# A nanobody on the helices of FliT

The starting design is a 122-residue nanobody that lies across a helical face of its target, the flagellar protein FliT from Rhodocyclales. Every structure and binding outcome here is a computer prediction, with nothing measured in a laboratory.

Target sequence: MPHELEHYETMCRISIMMLEAARQNDWTRLGLLEAEVAGLRDHLQALGEAGKPSELSESQRARKRELIQLMLDHDREIRQHTEPWMASMRRLFAGASIEKNLRKAYGTGH

Starting nanobody: QVQLVESGGGLVQAGGSLRLSCAASGSTSGIVSIGWYRQAPGKQRELVAVILLAGKTLYADSVEGRSTISSDNAKNTVYLQLSSLKPEDTAVYYCNAQAANLSGPGGREDYWGQGTQVTVSS

Modelled complex:
């Protein structure tokens, strides 16, 4: 398997674990998994994987598109779980540091 | 805080092998990756290998096929086995851990060991 496709497979597998954590309201595990994905992107950049030529076949390009779509669908559902919880915490603590810490741990658009 | 202690460096002849160890202690529950960097004289520090919390491993092209990174979770220790060593592998090797900051400000924090010298002679 080309390195590029292997990395997308890995990210998709982690996104499934993130979705499972979000469905179970396991915010600590969701935060760890988000940090792991962000770290993976940083490591790939450090290894020079960004911009490497890709020799993907037509079927491999189709798989890549499928993985990207799955990850987008997973992210959308994860946000559906996290937004109501974050809103509740914001009301309870009125901009408290706990909200900031949770936003940093989740590592998305916050 | 996370503390990292490297061991296993030394002098070895070309073609030989070494096993580097990185023992992690302290607040280790937030660690999401442990890896190895190296810095040769006059060069920038470069990532050599890393193992993620989920078990995924990544290797630099320069050591792929000649190295294996693994973990012993019971000992909080990560190993880097280097084989078929070349003089260009001569460097100070540093253990690095990335940890999620779930309790305070910041998203991820990096922790570094003091480094262990690997010298490969012809």
């Amino acid at each position: 398997m080309p390195h590029e496709l292997e990395h997308y497979e890995t990210m998709c597998r982690i996104s499934i674990m993130m979705l499972e954590a979000a469905r179970q309201n396991d915010w600590t595990r969701l935060g760890l998994l988000e940090a792991e994905v962000a770290g993976l992107r940083d490591h790939l950049q450090a290894l020079g994987e960004a911009g490497k030529p890709s020799e993907l076949s037509e079927s491999q390009r189709a798989r890549k598109r499928e993985l990207i779509q799955l990850m987008l669908d997973h992210d959308r559902e994860i946000r559906q779980h996290t937004e109501p919880w974050m809103a509740s915490m914001r009301r309870l603590f009125a901009g408290a540091s706990i909200e900031k810490n949770l936003r940093k741990a989740y590592g998305t658009g916050h | 805080q996370v503390q990292l202690v490297e061991s296993g460096g030394g002098l070895v002849q070309a073609g030989g092998s070494l096993r580097l160890s990185c023992a992690a202690s302290g607040s280790t529950s937030g660690i999401v990756s442990i890896g190895w960097y190296r810095q040769a004289p006059g060069k920038q520090r470069e990532l050599v290998a890393v193992i993620l919390l989920a078990g995924k491993t990544l290797y630099a092209d320069s050591v792929e096929g000649r190295s294996t990174i693994s973990s012993d979770n019971a000992k909080n220790t990560v190993y880097l086995q280097l084989s078929s060593l070349k003089p260009e592998d001569t460097a100070v090797y540093y253990c690095n851990a990335q940890a999620a900051n779930l309790s305070g400000p910041g998203g991820r924090e990096d922790y570094w060991g003091q480094g262990t010298q690997v010298t490969v002679s012809s």

Residues are numbered sequentially along each chain, without an antibody numbering scheme.

All three binding loops take part. In CDR1, Val32 rests against FliT's Leu32, Ala35 and Glu36, and Ser33 hydrogen-bonds to FliT's His43. In CDR2, Val50, Leu52 and Leu58 cover a patch made of the target's Leu40, His43, Leu44 and Leu47, while the loop's backbone hydrogen-bonds to target Glu36. In CDR3, Arg108 forms a salt bridge with FliT's Asp42.

Each mutant is built from, and compared with, the best design so far, called the parent.

## CDR3 and the hydrophobic face

Would L102F with R108N be a gain or a loss for binding to FliT?

Result: Neither one, by prediction, so the parent stays. In CDR3, Phe102 keeps leucine's contact with target Gly31 and also reaches target Leu32. Asn108 gives up the salt bridge to FliT's Asp42 but hydrogen-bonds to the backbone of its Ala35. The substitutions may offset each other, or both may matter little.

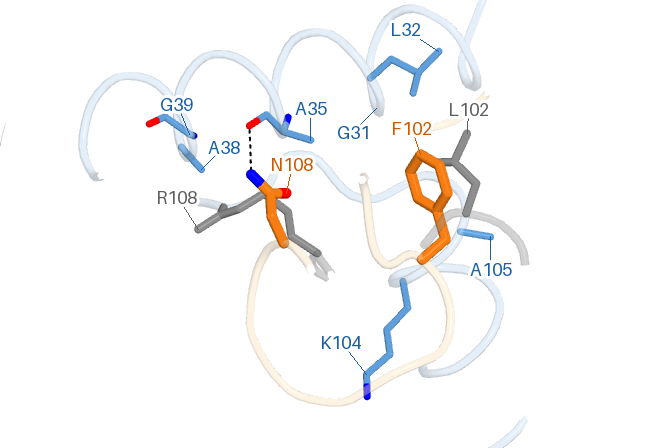
L102F and R108N near FliT's Gly31, Leu32, Ala35 and Ala38, with old side chains gray, new ones orange and target residues blue. Throughout, dashed lines are the polar contacts of just the one model drawn; some don't hold up in repeat predictions, and the text doesn't count them.

How does the mutant with L58P and G106D bind compared with the parent?

Result: It is predicted to bind far more weakly, and has no reliable placement on FliT. The parent's Leu58 covers target Leu40, Leu44 and Leu47, while its Gly106, in CDR3, only grazes target Lys104. Proline probably sacrifices that packing and strains the CDR2 backbone, though the new aspartate could contribute.

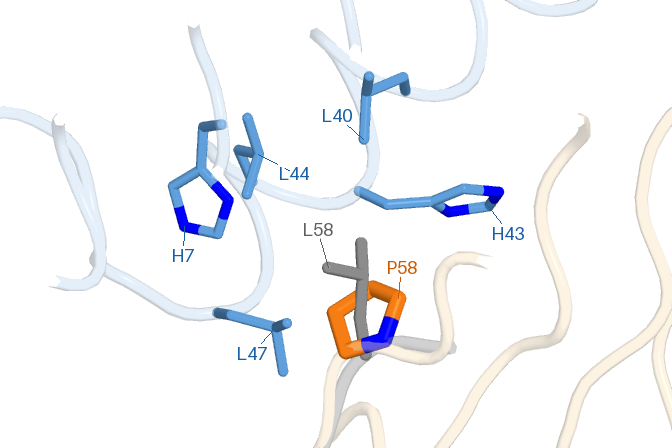
L58P laid onto the parent's pose, beside FliT's Leu40, Leu44 and Leu47.

Would G30K make the binder better?

Result: Probably, yes: predicted binding improves, and this mutant becomes the parent. Gly30 in CDR1 hardly reaches FliT's Leu32, whereas Lys30 lies against it. Lysine carries a long hydrocarbon stem beneath its charge, and that stem plausibly helps cover the leucine.

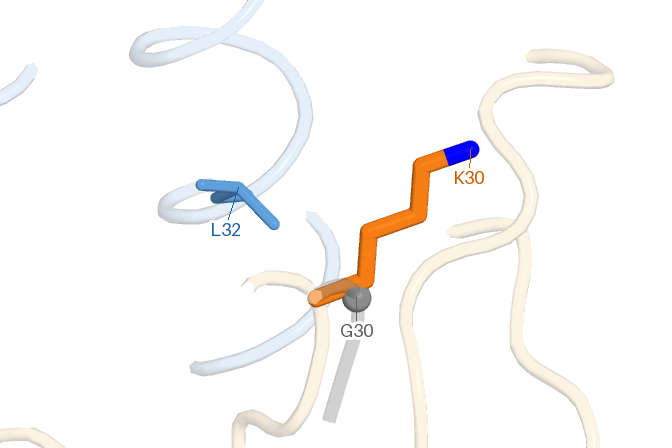
G30K beside FliT's Leu32.

Would L58Y with P105G disrupt binding?

Result: Yes, modelled binding is badly disrupted. Tyr58 touches FliT's His7, Leu40 and Leu44 and hydrogen-bonds to its Thr10, but loses leucine's contact with target Leu47. In CDR3, Pro105 brushes target Glu34, and Gly105 brushes target Asn101. The contacts alone don't explain so large a drop; the ring may fit poorly, or glycine may loosen the loop.

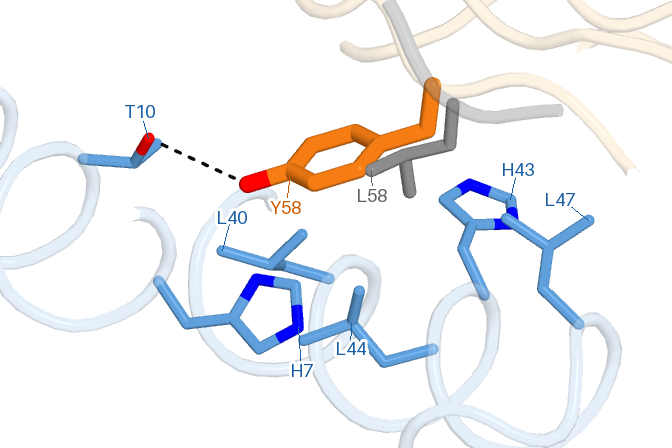
L58Y among FliT's His7, Thr10, Leu40, Leu44 and Leu47.

Would you keep or drop the mutant with P105E and R108I?

Result: Drop it; predicted binding suffers. The nanobody adopts a different pose, with Ile108 against FliT's Ile16, Met17 and Glu20, and Glu105 without a lasting partner. The parent's Arg108 lies along target Ala35, Ala38 and Gly39 and pairs with Asp42, so it may help set the pose, although the lost proline could matter too.

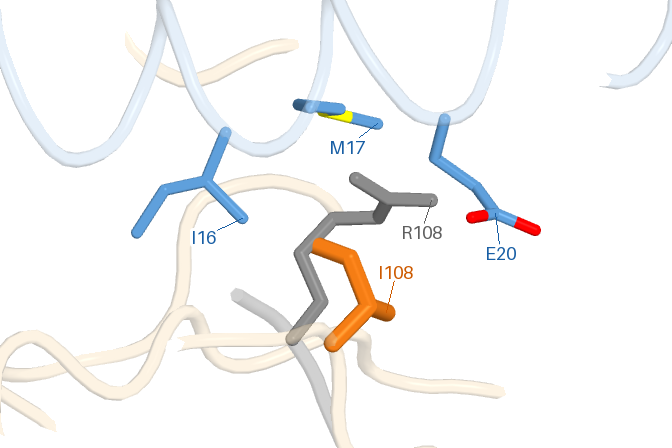
R108I near FliT's Ile16, Met17 and Glu20, with the parent laid onto the mutant's pose.

## The center: FliT's helix from Leu32 to Leu47

V32N would impair recognition of FliT. True?

Result: True, recognition is predicted to be severely impaired, and no convincing complex emerges. The nanobody's Val32 normally nestles among target Leu32, Ala35 and Glu36. Asparagine is similar in size but polar, and burying its amide there probably costs hydrogen bonds to water that the site cannot replace.

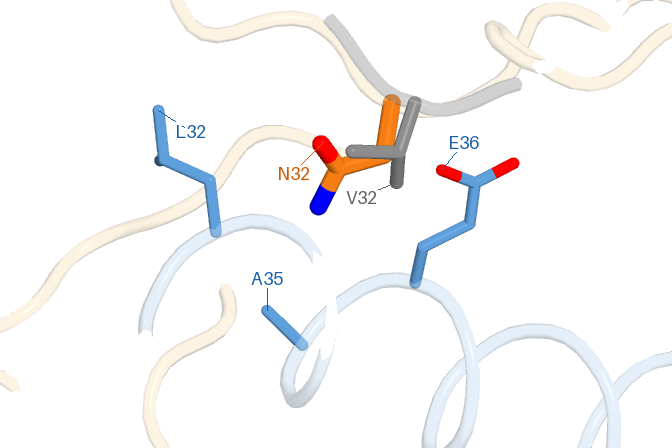
V32N beside FliT's Leu32, Ala35 and Glu36.

Would V32G with S33G be a gain or a loss?

Result: A large predicted loss, with the nanobody's position left uncertain. The glycines remove both Val32's packing and Ser33's hydrogen bond to target His43. They may also make CDR1 floppier, and this mutant cannot separate those effects.

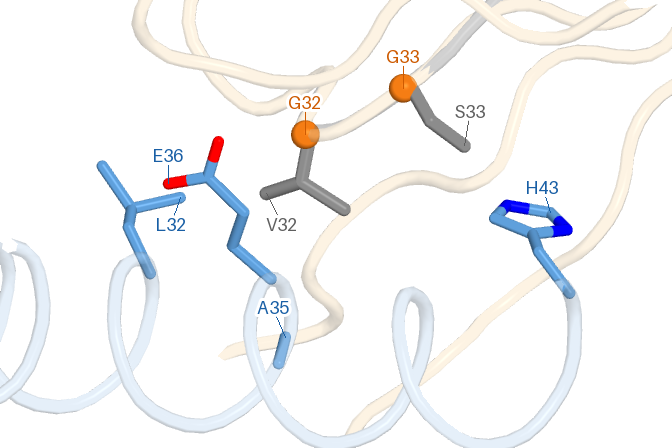
V32G and S33G laid onto the parent's pose, near FliT's Leu32, Ala35, Glu36 and His43.

How does binding with L52H and G106I compare with the parent's?

Result: It is expected to be much weaker, and no trustworthy pose is found. The parent's Leu52 sits against target Glu36 and Leu40, and its Gly106 skims target Glu34, Ala35 and Ala38. Histidine may be too polar for the first site, or isoleucine too bulky for the second.

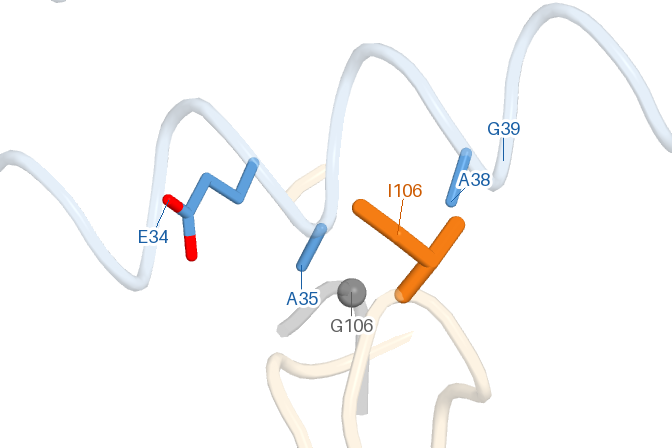
G106I laid onto the parent's pose, near FliT's Glu34, Ala35, Ala38 and Gly39.

Would V32I make the binder better?

Result: Probably not; predicted binding looks unchanged, and valine stays. Ile32 meets the same target residues, Leu32, Ala35 and Glu36. Like valine, it is hydrophobic and branches next to the backbone, which probably explains why it is tolerated.

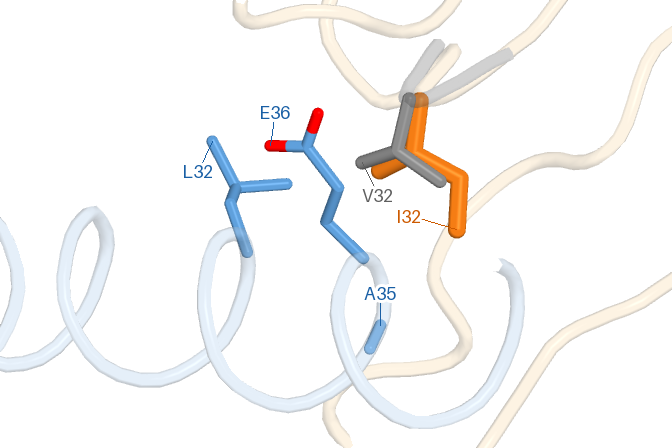
V32I beside FliT's Leu32, Ala35 and Glu36.

Would V50H disrupt binding?

Result: Yes, computed binding falls sharply, leaving no well-defined complex. Val50 in CDR2 presses against FliT's His43. A larger, more polar ring probably crowds that histidine, which also contacts the nanobody's Ser33 and Leu47.

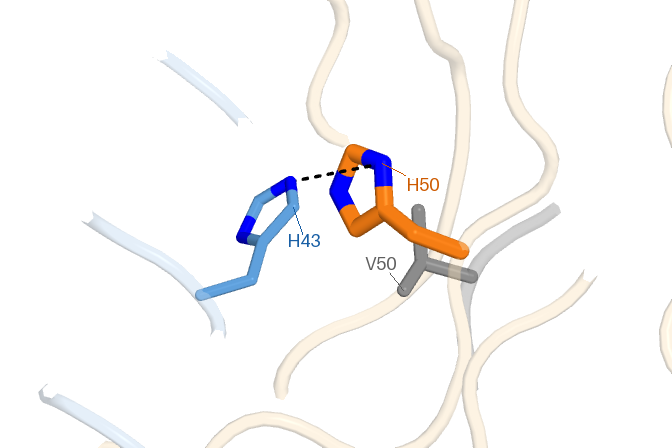
V50H beside FliT's His43.

Would you keep or drop the mutant with L52R and R108Y?

Result: Drop it; predicted binding suffers greatly, and the nanobody cannot be placed with confidence. Arg52 brings a charge to where leucine covers target Leu40, and nearby target Glu36 does not appear to rescue it. Tyr108, meanwhile, cannot form a salt bridge with FliT's Asp42. Either substitution could be responsible.

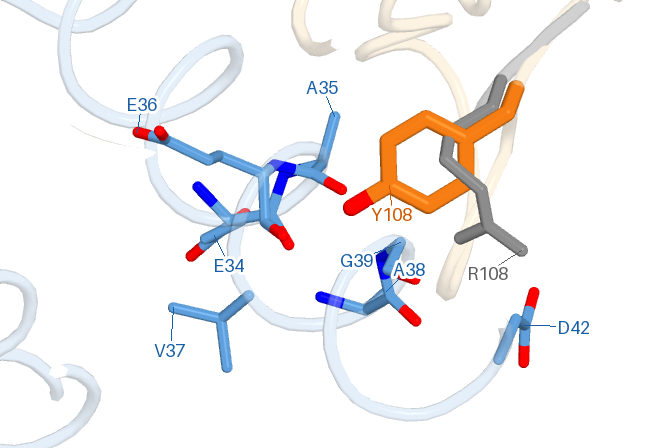
R108Y laid onto the parent's pose, near FliT's Ala35, Ala38, Gly39 and Asp42.

L58I with R108S would impair recognition. True?

Result: True, the predicted impairment is large, with no dependable pose. Isoleucine branches earlier than Leu58 and may fit less well against target Leu44 and Leu47. Ser108 lacks arginine's charge and its reach toward target Asp42. The earlier mutant carrying R108N holds steady, which casts some suspicion on L58I without isolating it.

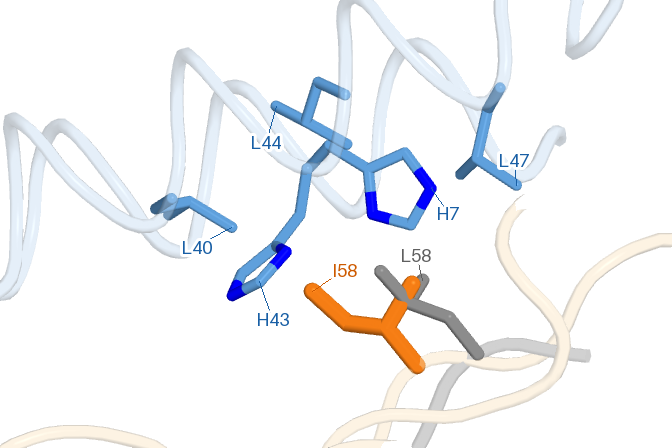
L58I beside FliT's Leu40, His43, Leu44 and Leu47.

## Around Glu36 and FliT's first helix

Would L53R with K56Y be a gain or a loss?

Result: A predicted gain, and both CDR2 substitutions join Lys30 in the parent. Lys56 pairs with target Glu6 and touches Thr10. Tyr56 trades that salt bridge for packing against FliT's Glu6, His7, Thr10 and Leu40, plus a hydrogen bond to His7. Arg53 simply keeps leucine's backbone hydrogen bond to target Glu36. The broad aromatic contact is an appealing explanation, but the credit belongs to the pair.

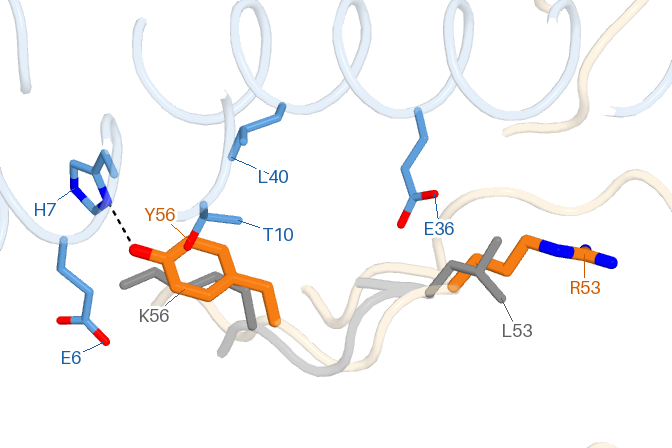
K56Y and L53R with FliT's Glu6, His7, Thr10, Glu36 and Leu40.

How does the V32M mutant bind compared with the parent?

Result: Far more weakly, according to the prediction. Met32 still touches target Ala35 and Glu36 but loses target Leu32. The effect spreads to CDR2, where Leu52's packing and the backbone hydrogen bonds of Arg53 and Ala54 all disappear from FliT's Glu36. The longer side chain seems to pry that loop and the glutamate apart.

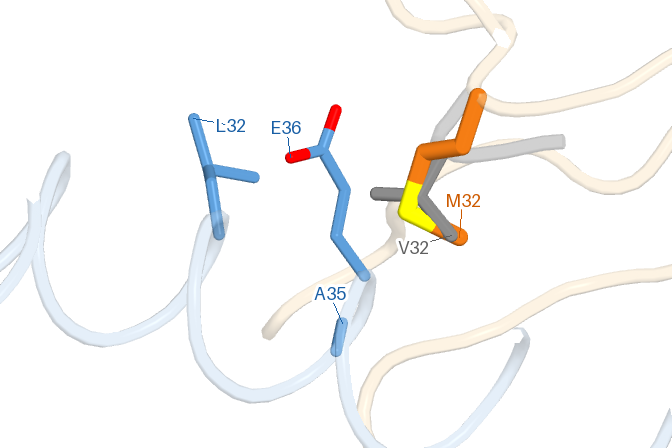
V32M beside FliT's Leu32, Ala35 and Glu36.

Would Y56D with R108T make the binder better?

Result: Probably not; predicted binding looks worse. Asp56 hydrogen-bonds to target Thr10 and forms a salt bridge with Arg13, but gives up tyrosine's contacts with FliT's Glu6, His7 and Leu40. Thr108 retains only target Ala35, losing Ala38, Gly39 and Asp42. The new polar contacts apparently do not repay the combined losses.

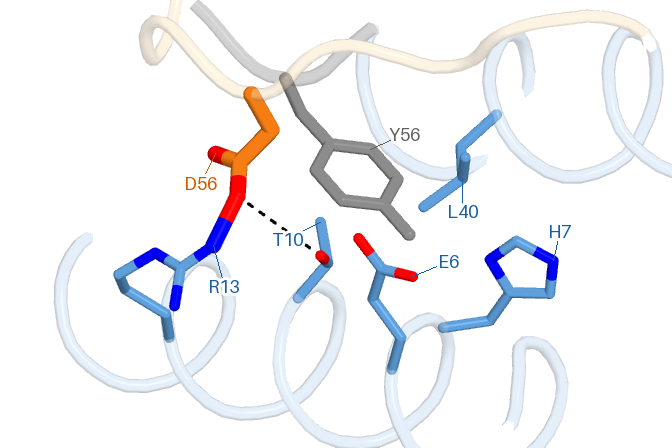
Y56D among FliT's Glu6, His7, Thr10, Arg13 and Leu40.

## The tips of CDR2 and CDR3

Would A54S with G104S disrupt binding?

Result: No, it enhances predicted binding, and both serines are carried forward. Ser54 keeps alanine's backbone hydrogen bond to target Glu36 and adds one through its hydroxyl, a good donor for a carboxylate. Gly104 only grazes target Asn101, and Ser104 has no consistent partner. Elsewhere, the nanobody's Leu47 reaches target Ala46, and its Gln98 hydrogen-bonds to target His43.

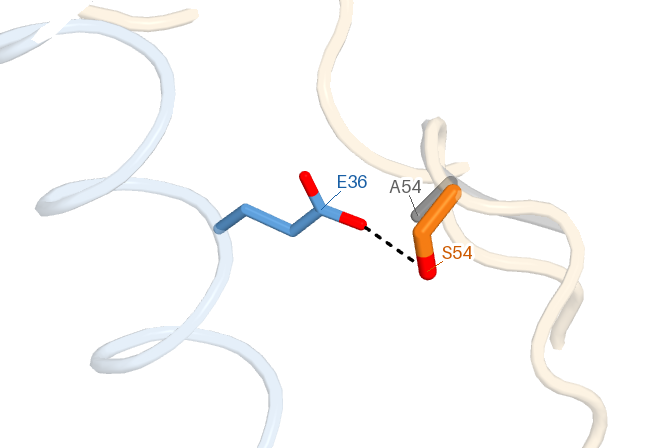
A54S beside FliT's Glu36.

Would you keep or drop the S104G mutant?

Result: Either way; predicted binding hardly shifts, and the parent keeps Ser104. Neither side of this swap holds on to FliT. With Ser54 still present, the reversion points to A54S as the source of the previous gain. The new contacts to target Ala46 and His43 vanish, as does Ala100's contact with target Leu32, so these seem dispensable.

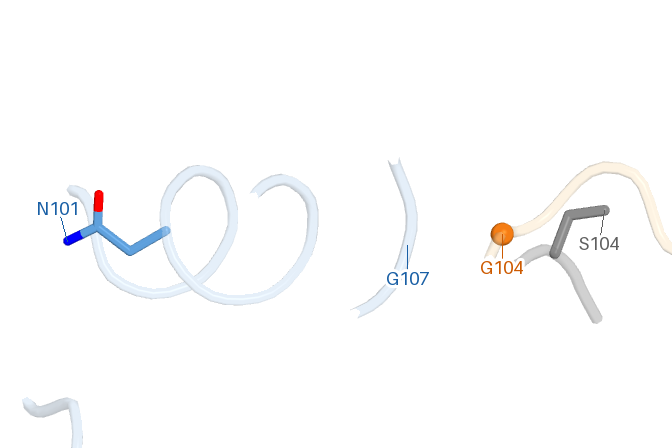
S104G with FliT's Asn101 and Gly107.

R53L with Y56K would impair recognition. True?

Result: True, modelled recognition is impaired. Lys56 regains its salt bridge with target Glu6 but loses tyrosine's hold on FliT's His7 and Leu40, and the nanobody's Glu64 lets go of target His3. Leu53 actually engages target Glu36 more than Arg53 does in this parent. That suggests tyrosine is the greater loss, although the two positions again change together.

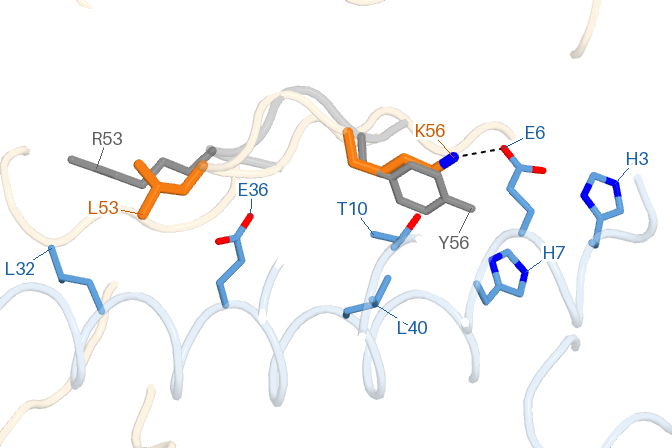
Y56K and R53L with FliT's His3, Glu6, His7, Thr10, Glu36 and Leu40.

Would S104H with G106Y be a gain or a loss?

Result: Neither one is predicted, so the parent stays. His104, like serine, finds no stable partner. Tyr106 merely brushes target Glu34, where glycine skims Glu34, Ala35 and Ala38. This stretch of CDR3 seems able to turn large side chains toward solvent, which makes L52H the likelier culprit in its earlier pairing with G106I.

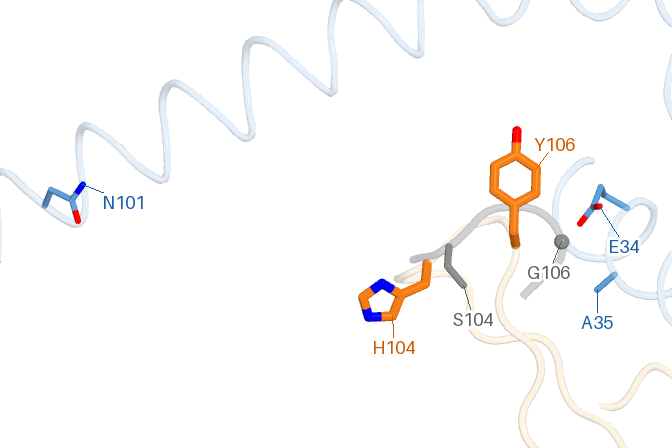
G106Y and S104H near FliT's Glu34, Ala35 and Asn101.

## What FliT wants from a binder

The best design carries G30K, L53R, A54S, K56Y and G104S. It is predicted to bind far better than the starting nanobody, through a confidently modelled interface.

Final nanobody: QVQLVESGGGLVQAGGSLRLSCAASGSTSKIVSIGWYRQAPGKQRELVAVILRSGYTLYADSVEGRSTISSDNAKNTVYLQLSSLKPEDTAVYYCNAQAANLSSPGGREDYWGQGTQVTVSS

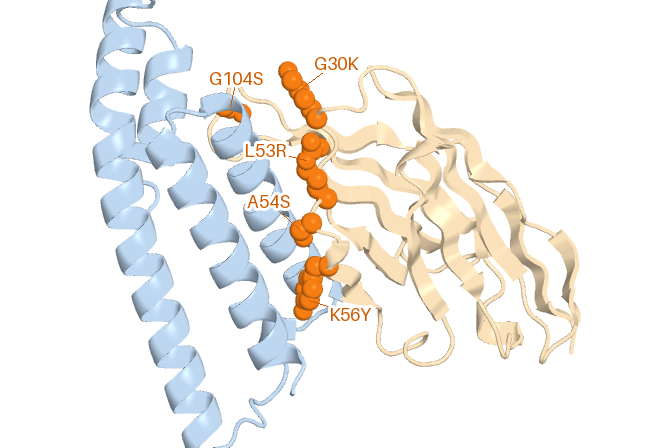
The whole final complex, with FliT pale blue, the nanobody pale orange and side chains that differ from the start as orange spheres.

The predictions favor a closely fitted hydrophobic center along FliT's helix from Leu32 to Leu47. Binder position 32 suits valine or isoleucine, and position 50 prefers valine to histidine. Leucine looks safest at binder positions 52 and 58, although every replacement there comes with a second substitution.

Around that center, they favor side chains that extend existing contacts: lysine at 30 to cover target Leu32, a small hydrogen-bond donor at 54 for target Glu36, and tyrosine at 56, accompanied by Arg53, to span target His7, Thr10 and Leu40. The binder's Arg108 is worth retaining opposite target Asp42, though one mutant does without it. Binder positions 104 and 106 appear more forgiving.

The changes to avoid, on these predictions, are polar or charged groups in the hydrophobic center, glycine or proline in place of its packing residues, and a long side chain at position 32 that disturbs CDR2's hold on FliT's Glu36.